Side-chain replacements in an antibody Fv against a DUF4649 family protein

Our target is a DUF4649 family protein, or possibly one domain of it. The site we are looking at is a loop and the strands beside it.

Here is the target: MLNIYYQVAEDAKPMEKEYGSVNEFLQGQYLEVPPLQDHFKVIKATIDGEEVTLKDQTIGGLFNLLNK

And here is the starting binder, an antibody Fv: VH: EVQLVESGGGLVQPGGSLRLSCAASGFTFSDYWMNWVRQAPGKGLEWVGEIYTKALSYTTHYAESVKGRFTISRDDSKNSLYLQMNSLKTEDTAVYYCARPEFPYKDGTIGPTGLGPWGQGTTVTVSS VL: DIVMTQTPLSLSVTPGQPASISCKSSQSLDESLLLQPLNWVLQKPGQSPQRLIYEVSKRASGVPDRFSGSGSGTDFTLKISRVEAEDVGVYYCMQALKPTTFGQGTKLEIK

Folding the sequences together gives this model.
Amino acid sequence: MLNIYYQVAEDAKPMEKEYGSVNEFLQGQYLEVPPLQDHFKVIKATIDGEEVTLKDQTIGGLFNLLNK
Amino acid sequence: EVQLVESGGGLVQPGGSLRLSCAASGFTFSDYWMNWVRQAPGKGLEWVGEIYTKALSYTTHYAESVKGRFTISRDDSKNSLYLQMNSLKTEDTAVYYCARPEFPYKDGTIGPTGLGPWGQGTTVTVSS
Amino acid sequence: DIVMTQTPLSLSVTPGQPASISCKSSQSLDESLLLQPLNWVLQKPGQSPQRLIYEVSKRASGVPDRFSGSGSGTDFTLKISRVEAEDVGVYYCMQALKPTTFGQGTKLEIK
């Protein structure tokens, strides 16, 4: 389970997106119109409840971290 | 059945303090952000503030008009939401509602959406 | 804060006739391109507020289909195709993209 807590704009209320796996997230981001835009800010992300350490706090940064 | 019941309203002098409670039932309280909204006599609705879930460290936000004077807290084990009001002013006179968002925060849905259900409200009167 | 502006502030309608209420936001609500947290709330006389429309156009459970919502960005509309006596009350738009704000309310009366 990958859980992503994110903001669509500065000062926007946080939203949450859950994926069954990291691969689901990665495959979604390869689509022509991804479910989450790369510039959305990431408040935190967890994999099976364990927080991911993220230097670039954006969806794009999360994608680059997990796409290895 | 989803229910929200506010209590603790009353008459208080300016500068005084009052603590409101909101008892929740019929849903998984800990999965939902919670809101306080007030309505001054003959006026429209005014958002007071919100408290997030444990997943977001119970973070709170407040309307500028109450910031520094009001504190929102929750006790998930008692299905209860609280509003501590300090340094009360006559302009704080209102009916105070607690309100739940449409959807739980963590279920793959968009977090903050519409407000409802609402409680019946509790009346706070700040008067000399 | 996002300012929500409703027009008209008061509306008097003959039963069976349509009604329309406008809500404008000071900032666009469609920055996510997924959802617009623009909602409508009804407060009937002497009652607590109740949910009417969420996500611009979705009716809450038990809301008759004569109520419809539309719009995007900064301009939103609530329509009642045929007003009934039970529809009297004050209608508020509200946004939940950022710290929640309400419109001033539109009082609907039967003439």
């Amino acid at each position: 389970m990958l859980n992503i807590y994110y903001q669509v704009a500065e000062d926007a209320k946080p939203m949450e997106k859950e994926y069954g796996s990291v691969n689901e997230f990665l495959q979604g981001q390869y689509l022509e119109v991804p479910p989450l835009q790369d510039h959305f800010k990431v408040i935190k992300a967890t994999i099976d409840g364990e927080e991911v350490t993220l230097k670039d706090q954006t969806i794009g940064g999360l994608f680059n971290l997990l796409n290895k | 059945e989803v229910q929200l019941v506010e209590s603790g309203g009353g008459l208080v002098q300016p500068g005084g303090s009052l603590r409101l409670s909101c008892a929740a039932s019929g849903f998984t309280f800990s999965d939902y952000w919670m809101n306080w909204v007030r309505q001054a006599p003959g006026k429209g609705l005014e958002w007071v503030g919100e408290i997030y879930t444990k997943a977001l460290s119970y973070t709170t936000h407040y309307a500028e008009s109450v910031k520094g004077r009001f504190t929102i807290s929750r006790d998930d084990s008692k299905n209860s939401l609280y509003l501590q009001m300090n340094s009360l002013k006559t302009e704080d006179t209102a009916v105070y509602y607690c309100a739940r968002p449409e959807f739980p925060y963590k279920d793959g849905t968009i977090g903050p959406t519409g407000l409802g259900p609402w409680g019946q409200g509790t009346t706070v009167t700040v008067s000399s | 804060d996002i300012v929500m502006t409703q027009t008209p502030l008061s509306l008097s309608v003959t039963p069976g006739q349509p009604a329309s209420i406008s809500c404008k936001s000071s900032q666009s609500l469609d920055e996510s391109l997924l959802l617009q947290p623009l909602n409508w709330v009804l407060q009937k006389p002497g009652q607590s507020p109740q949910r009417l429309i969420y996500e611009v156009s979705k009716r809450a459970s038990g809301v008759p289909d004569r109520f419809s919502g539309s719009g995007s960005g900064t301009d939103f509309t609530l329509k009642i195709s045929r007003v009934e006596a039970e529809d009297v009350g004050v209608y508020y738009c509200m946004q939940a993209l950022k710290p929640t704000t309400f419109g001033q309310g539109t009082k609907l009366e039967i003439k």

Every structure and outcome you will meet is a computed view of the interface, and none is a laboratory measurement. Numbering runs sequentially along each chain rather than by an antibody scheme. Binder residues are marked heavy or light, and the template is the best design so far.

At the start, target K13 forms a salt bridge with heavy E50, lies against heavy W33 and P112, and hydrogen bonds with light T100 and the backbone of light L97. Heavy W33, Y52, L56 and Y105 gather around target P14.

Trial 1. In silico, the affinity of the heavy G108->Q variant is on par with the template. This CDR-H3 glycine only grazes target E16, and glutamine merely extends that glancing contact to target K17. The template stays.

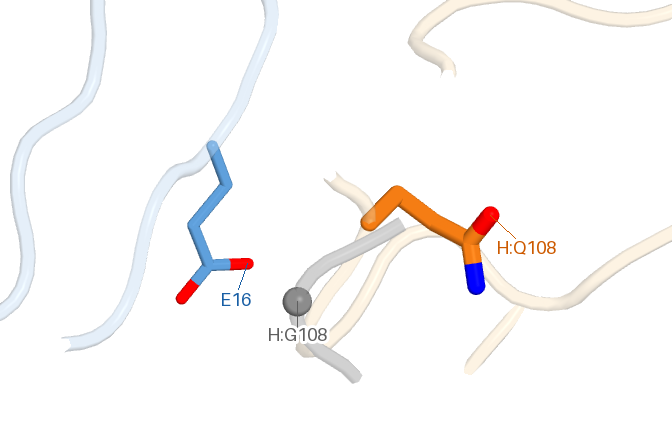
Heavy G108->Q beside target E16, with the old side chain in gray, the new one in orange and the target in blue. Only one of the repeated predictions is pictured each time, with dashes for its possible hydrogen bonds; some don't hold up in repeat predictions, and the text doesn't count them.

Trial 2. For heavy E50->Y with heavy D107->Y, the prediction is a regression from the template. Heavy E50 in CDR-H2 pairs with target K13, while heavy D107 in CDR-H3 only brushes target E16. The variant cannot be placed reliably, so its contacts are unknown. Trading the lysine's charge partner for a bulky ring is a plausible cause, though the replacements are not tested apart. We keep neither.

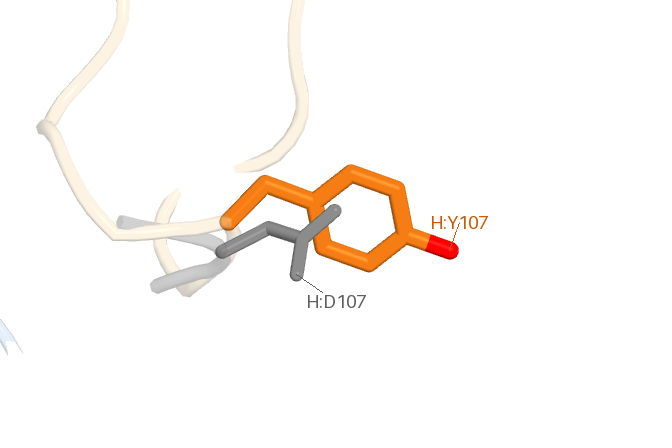
Heavy D107->Y, with no target residue near enough to draw.

Trial 3. If heavy L56->G and Y105->D are introduced, binding is predicted to weaken greatly. In the template, both residues rest on target Y5 and P14. Heavy Y105 also covers target M15 and E16 and hydrogen bonds to that methionine's backbone. No trustworthy pose emerges for the variant, but glycine and aspartate presumably strip too much nonpolar surface from this patch. Both are dropped.

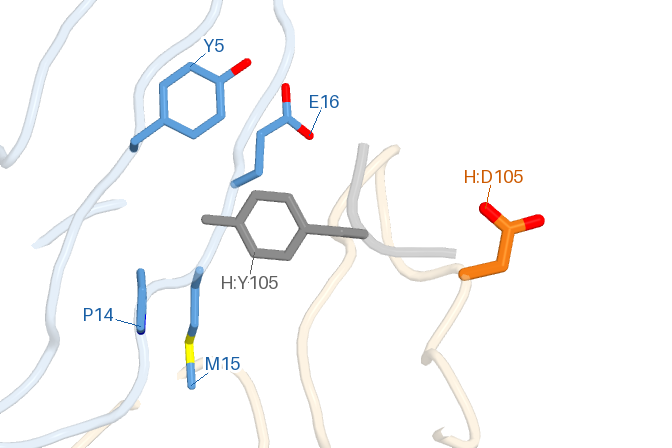
Heavy Y105->D, with the variant laid onto the earlier design's pose, near target Y5, P14, M15 and E16.

Trial 4. Heavy P101->E and I110->T are evaluated together, and the computed call is strongly favorable. Both sit in CDR-H3. The proline has no lasting target contact, whereas glutamate forms a salt bridge with target K13. The isoleucine leans on target M15, whereas threonine makes a backbone-to-backbone hydrogen bond with target E16. Nearby, backbone hydrogen bonds appear from heavy D107 to target K17 and from heavy G108 to target E18, while target M15 loses heavy Y105 and gains light S32. My reading is that the lysine's charge is better satisfied and the loop settles along the target strand, but we cannot divide the credit. This variant becomes the template.

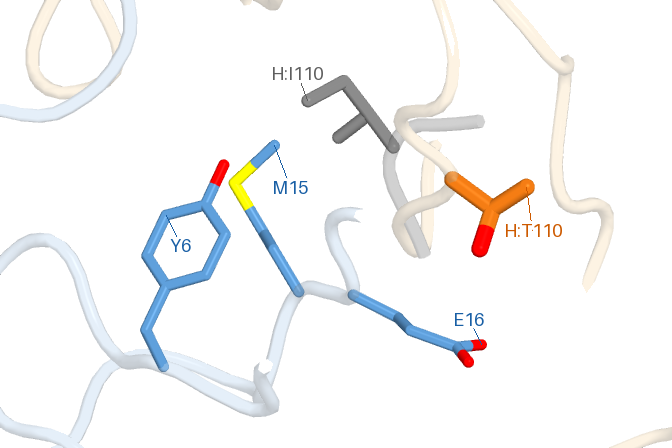
Heavy I110->T with target Y6, M15 and E16.

Trial 5. With heavy W33->Q and Y52->E, modelled affinity declines relative to the template. The CDR-H1 tryptophan lies against target K13 and P14, while glutamine scarcely reaches the lysine. In CDR-H2, glutamate keeps the tyrosine's contact with target P14, and elsewhere light L35 comes off target M15. A broad aromatic face suits both a proline ring and a lysine's hydrocarbon stem, so losing the tryptophan may matter, although it is not isolated here. The template stands.

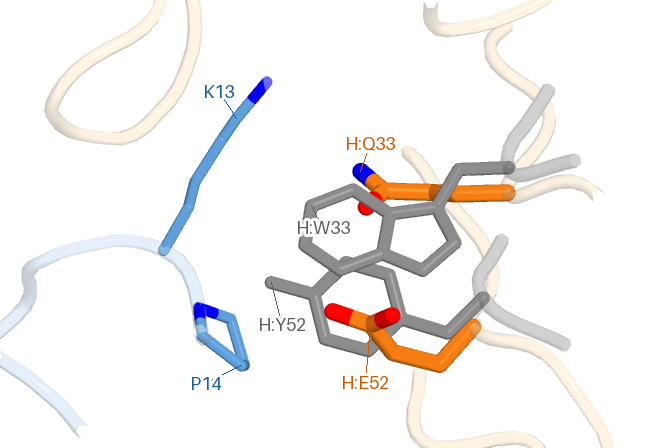
Heavy W33->Q and Y52->E with target K13 and P14.

Trial 6. Heavy Y52->V with heavy G108->S comes out as a predicted step back from the template. Valine gives up the tyrosine's contact with target P14. Serine keeps the glycine's backbone bond to target E18, nestles against that residue and adds hydrogen bonds to target K17 and E18, while light S32 leaves target M15. The lost packing may outweigh the polar gains. Notice that extra hydrogen bonds do not guarantee a better design. Neither replacement goes forward.

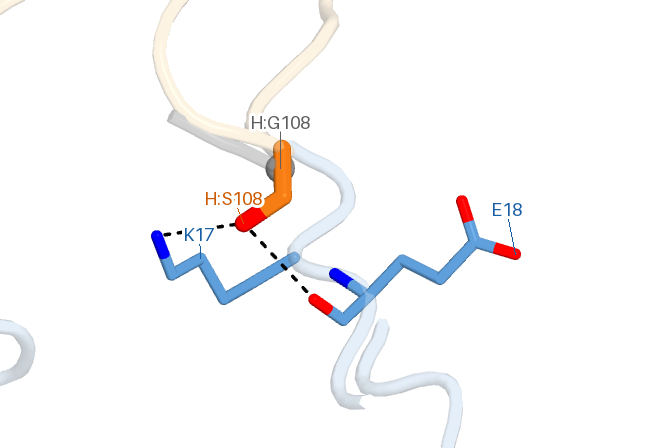
Heavy G108->S with target K17 and E18.

Trial 7. If we introduce light A96->G and T100->P, binding is expected to weaken sharply. Both are in CDR-L3. Glycine gains a backbone hydrogen bond to target K13, which alanine only skims, but proline loses the threonine's hydrogen bond to that lysine. The pose shifts, and although heavy Y105 regains target M15, the CDR-H3 backbone bonds to target E16, K17 and E18 disappear. Proline has neither a hydroxyl nor a backbone NH, and glycine adds flexibility, so the pair may distort the lysine's pocket. We discard both.

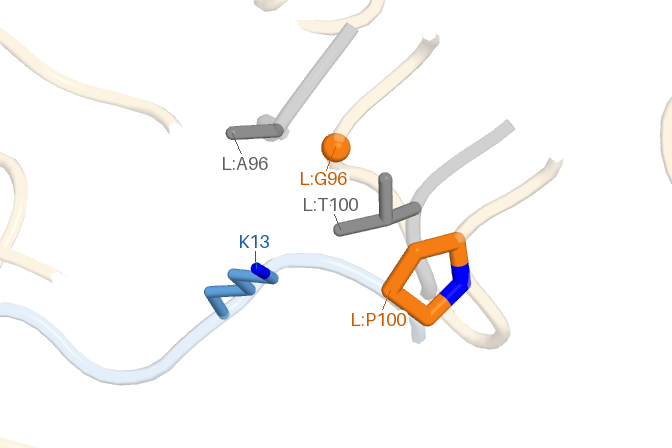
Light T100->P and A96->G with target K13.

Trial 8. Heavy T109->R is evaluated for its effect on binding, and the computed call is neutral. This CDR-H3 threonine hydrogen bonds to target K17, whereas arginine just brushes target M15. The backbone bonds to target E16 and E18 also go, as does the contact between light S32 and target M15. The contacts do not explain why these losses are tolerated. The template is unchanged.

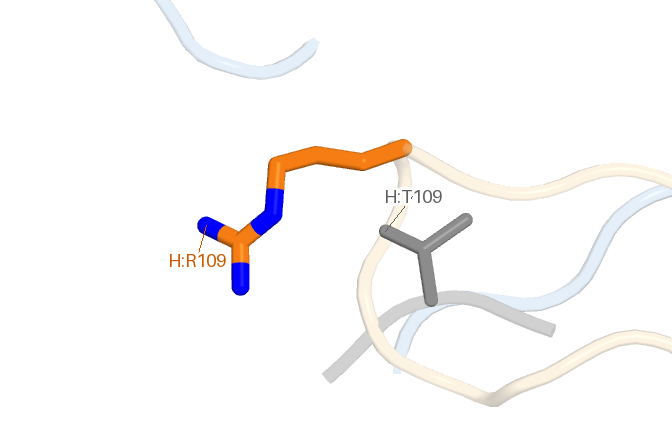
Heavy T109->R, with the old binder laid onto the new pose and no target residue close enough to draw.

Trial 9. In silico, the variant with heavy Y105->R and light L34->P improves in affinity over the template. In this template, neither original residue holds a steady contact with the target. The CDR-H3 arginine forms a salt bridge with target E18, and the CDR-L1 proline rests on target M15. Charge pairing, nonpolar packing or both could account for the gain. We carry both forward.

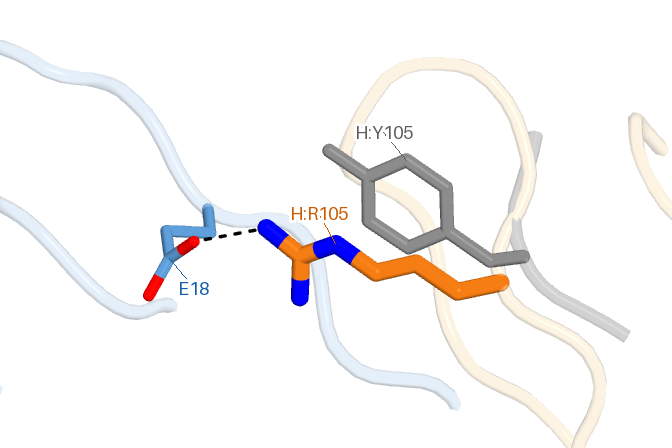
Heavy Y105->R with target E18.

Trial 10. For heavy P104->G, the prediction is an improvement on the template. Neither residue keeps contact with the target, so direct contacts offer no explanation. Proline restricts the backbone and glycine frees it, which may let CDR-H3 sit with less strain. The glycine joins the template.

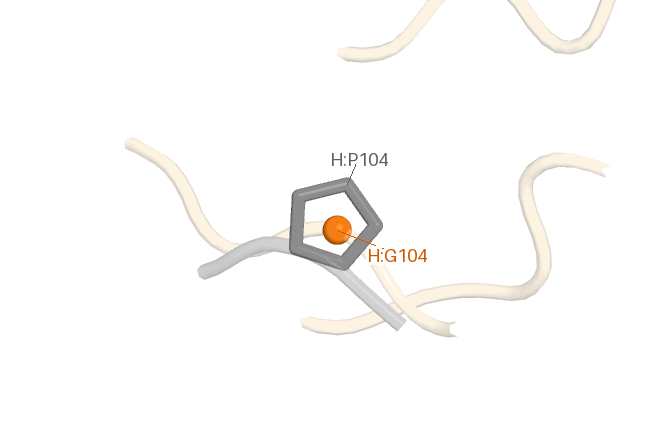
Heavy P104->G, with no target residue within drawing range.

Trial 11. If light L97->E and K98->Y go in, predicted binding stays about the same. The glutamate keeps the leucine's bond to target K13, which runs between backbones and needs no particular side chain. Tyrosine still lies against target D11 and A12 but forfeits the lysine's salt bridge to that aspartate. Meanwhile, light L33 gains target V8, and light S32 and L35 lose target M15. The gains and losses may cancel, and we keep the template.

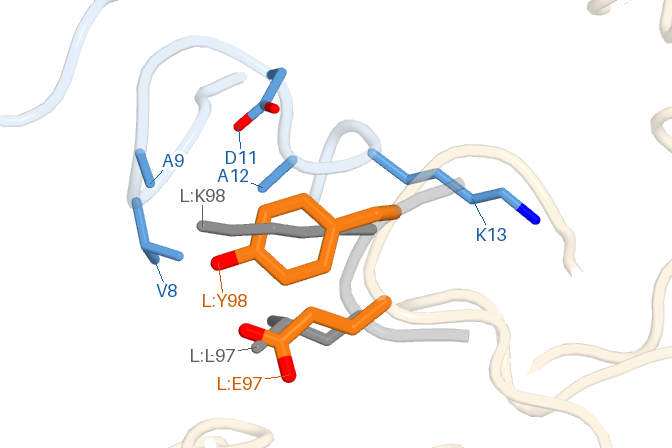
Light K98->Y and L97->E with target V8, A9, D11, A12 and K13.

Trial 12. We evaluate heavy E50->D, and the modelled effect on binding is neutral. Aspartate is a carbon shorter, and the salt bridge with target K13 fades to a marginal contact. Perhaps heavy E101, which pairs with the same lysine, makes that affordable while a negative charge remains nearby. Heavy E50 stays.

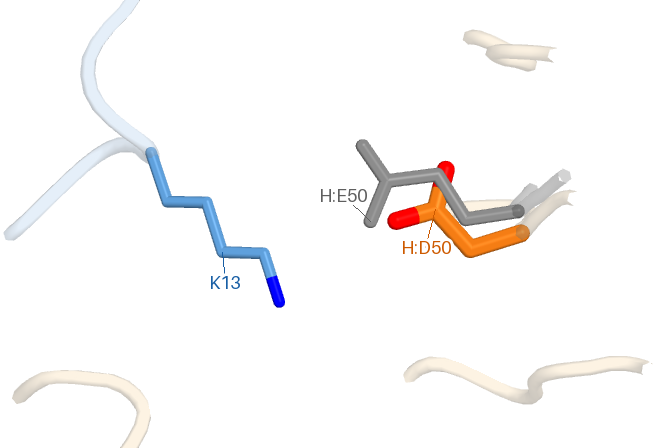
Heavy E50->D with target K13.

Trial 13. With heavy A55->D and light K98->H, computed affinity is level with the template. In CDR-H2, aspartate loses the alanine's backbone hydrogen bond to target K44, and heavy L56 comes off target Y5. Histidine stays against target D11, with a hydrogen bond in place of the salt bridge, but no longer covers target A12. New packing of light E31 on target V8 and light P99 on target D11 may compensate. Neither replacement is kept.

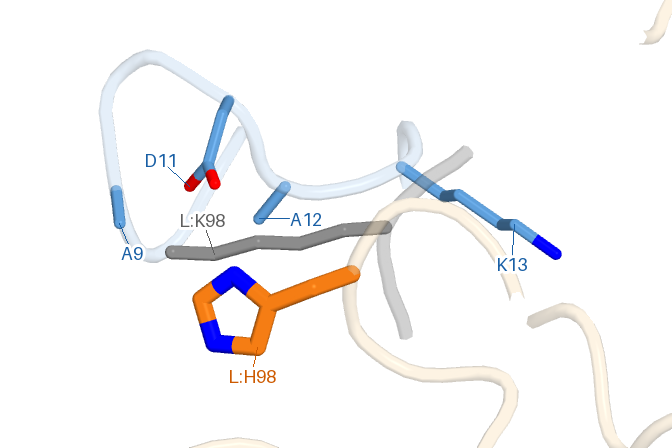
Light K98->H with target A9, D11, A12 and K13.

Trial 14. For heavy Y52->N with light L35->F, the prediction is essentially no change from the template. Asparagine loses the tyrosine's contact with target P14. Phenylalanine sits on target M15 as leucine does, while light S32 loses its contact there. So the tyrosine is dispensable in this setting, unless the larger light-chain ring is masking a cost, and we should hesitate to blame its loss alone for trials 5 and 6. The template holds.

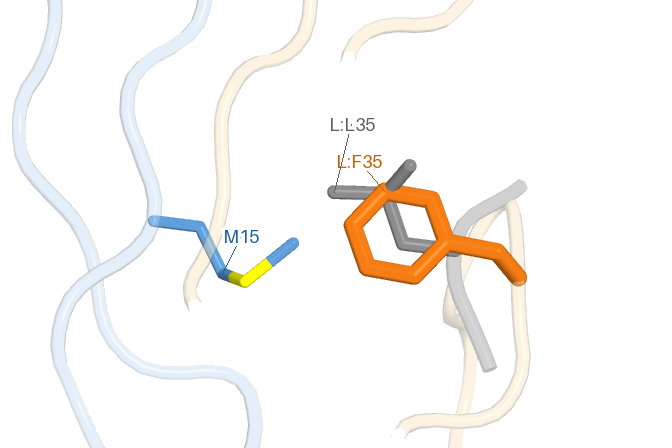
Light L35->F with target M15.

Trial 15. If light E31->L and P99->S are introduced, binding is expected to remain much the same. Before and after, light position 31 only skims target V8 and A9, and light position 99 only skims target D11 and K13. These look like rim positions, where side-chain chemistry counts for little. We leave both as they are.

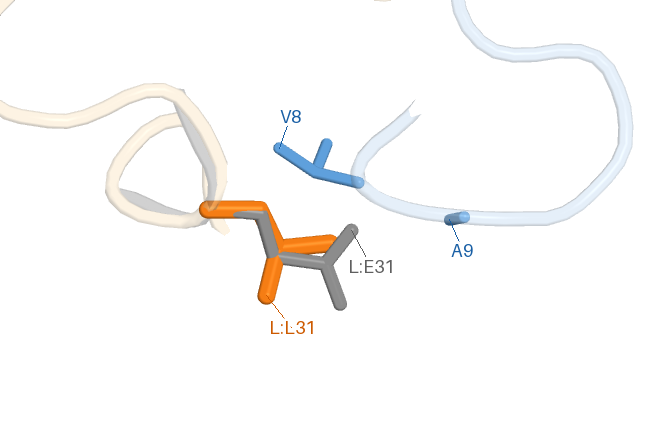
Light E31->L with target V8 and A9.

Trial 16. Heavy A55->S is evaluated, and the predicted effect on binding is neutral. Serine preserves the alanine's backbone hydrogen bond to target K44, and its hydroxyl adds no evident contact. The template stays.

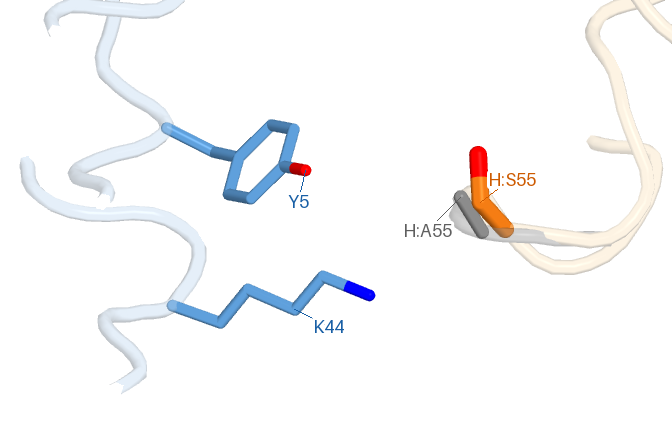
Heavy A55->S with target Y5 and K44.

The best design overall is the template from trial 10, which is predicted to be far better than the start. It carries heavy P101->E, P104->G, Y105->R and I110->T, together with light L34->P.

Here is its sequence: VH: EVQLVESGGGLVQPGGSLRLSCAASGFTFSDYWMNWVRQAPGKGLEWVGEIYTKALSYTTHYAESVKGRFTISRDDSKNSLYLQMNSLKTEDTAVYYCAREEFGRKDGTTGPTGLGPWGQGTTVTVSS VL: DIVMTQTPLSLSVTPGQPASISCKSSQSLDESLPLQPLNWVLQKPGQSPQRLIYEVSKRASGVPDRFSGSGSGTDFTLKISRVEAEDVGVYYCMQALKPTTFGQGTKLEIK

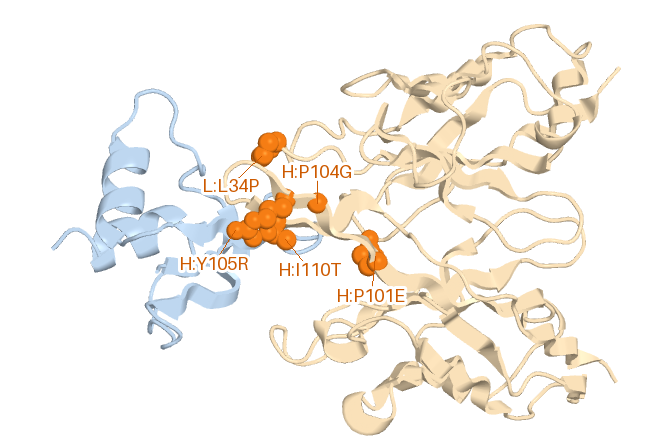
The whole final complex, with the target in pale blue, the binder in pale orange and the side chains that differ from the start as orange spheres.

So what does this target want? The predictions favor a pocket around target K13, with acidic side chains at heavy 50 and 101, an aromatic face at heavy 33, proline at heavy 112 and a hydrogen-bonding threonine at light 100. Beside it, they favor nonpolar cover for target Y5 and P14 from heavy L56, and for target M15 from leucine or phenylalanine at light 35.

In CDR-H3, they favor glycine at heavy 104 and a loop, with threonine at heavy 110, that runs along target E16 to E18, though some of its backbone bonds can be spared. Heavy R105 and light P34 are favored as a pair, but their contacts from trial 9 are not among those in the confidently modelled final interface, so their role is uncertain. Heavy 55 and light 31, 97, 98 and 99 tolerate the replacements tried.

The warnings all come from paired replacements. With that limit in mind, the predictions argue against crowding the lysine's pocket with a ring at heavy 50, putting proline at light 100, or stripping away several nonpolar side chains around target P14 at once.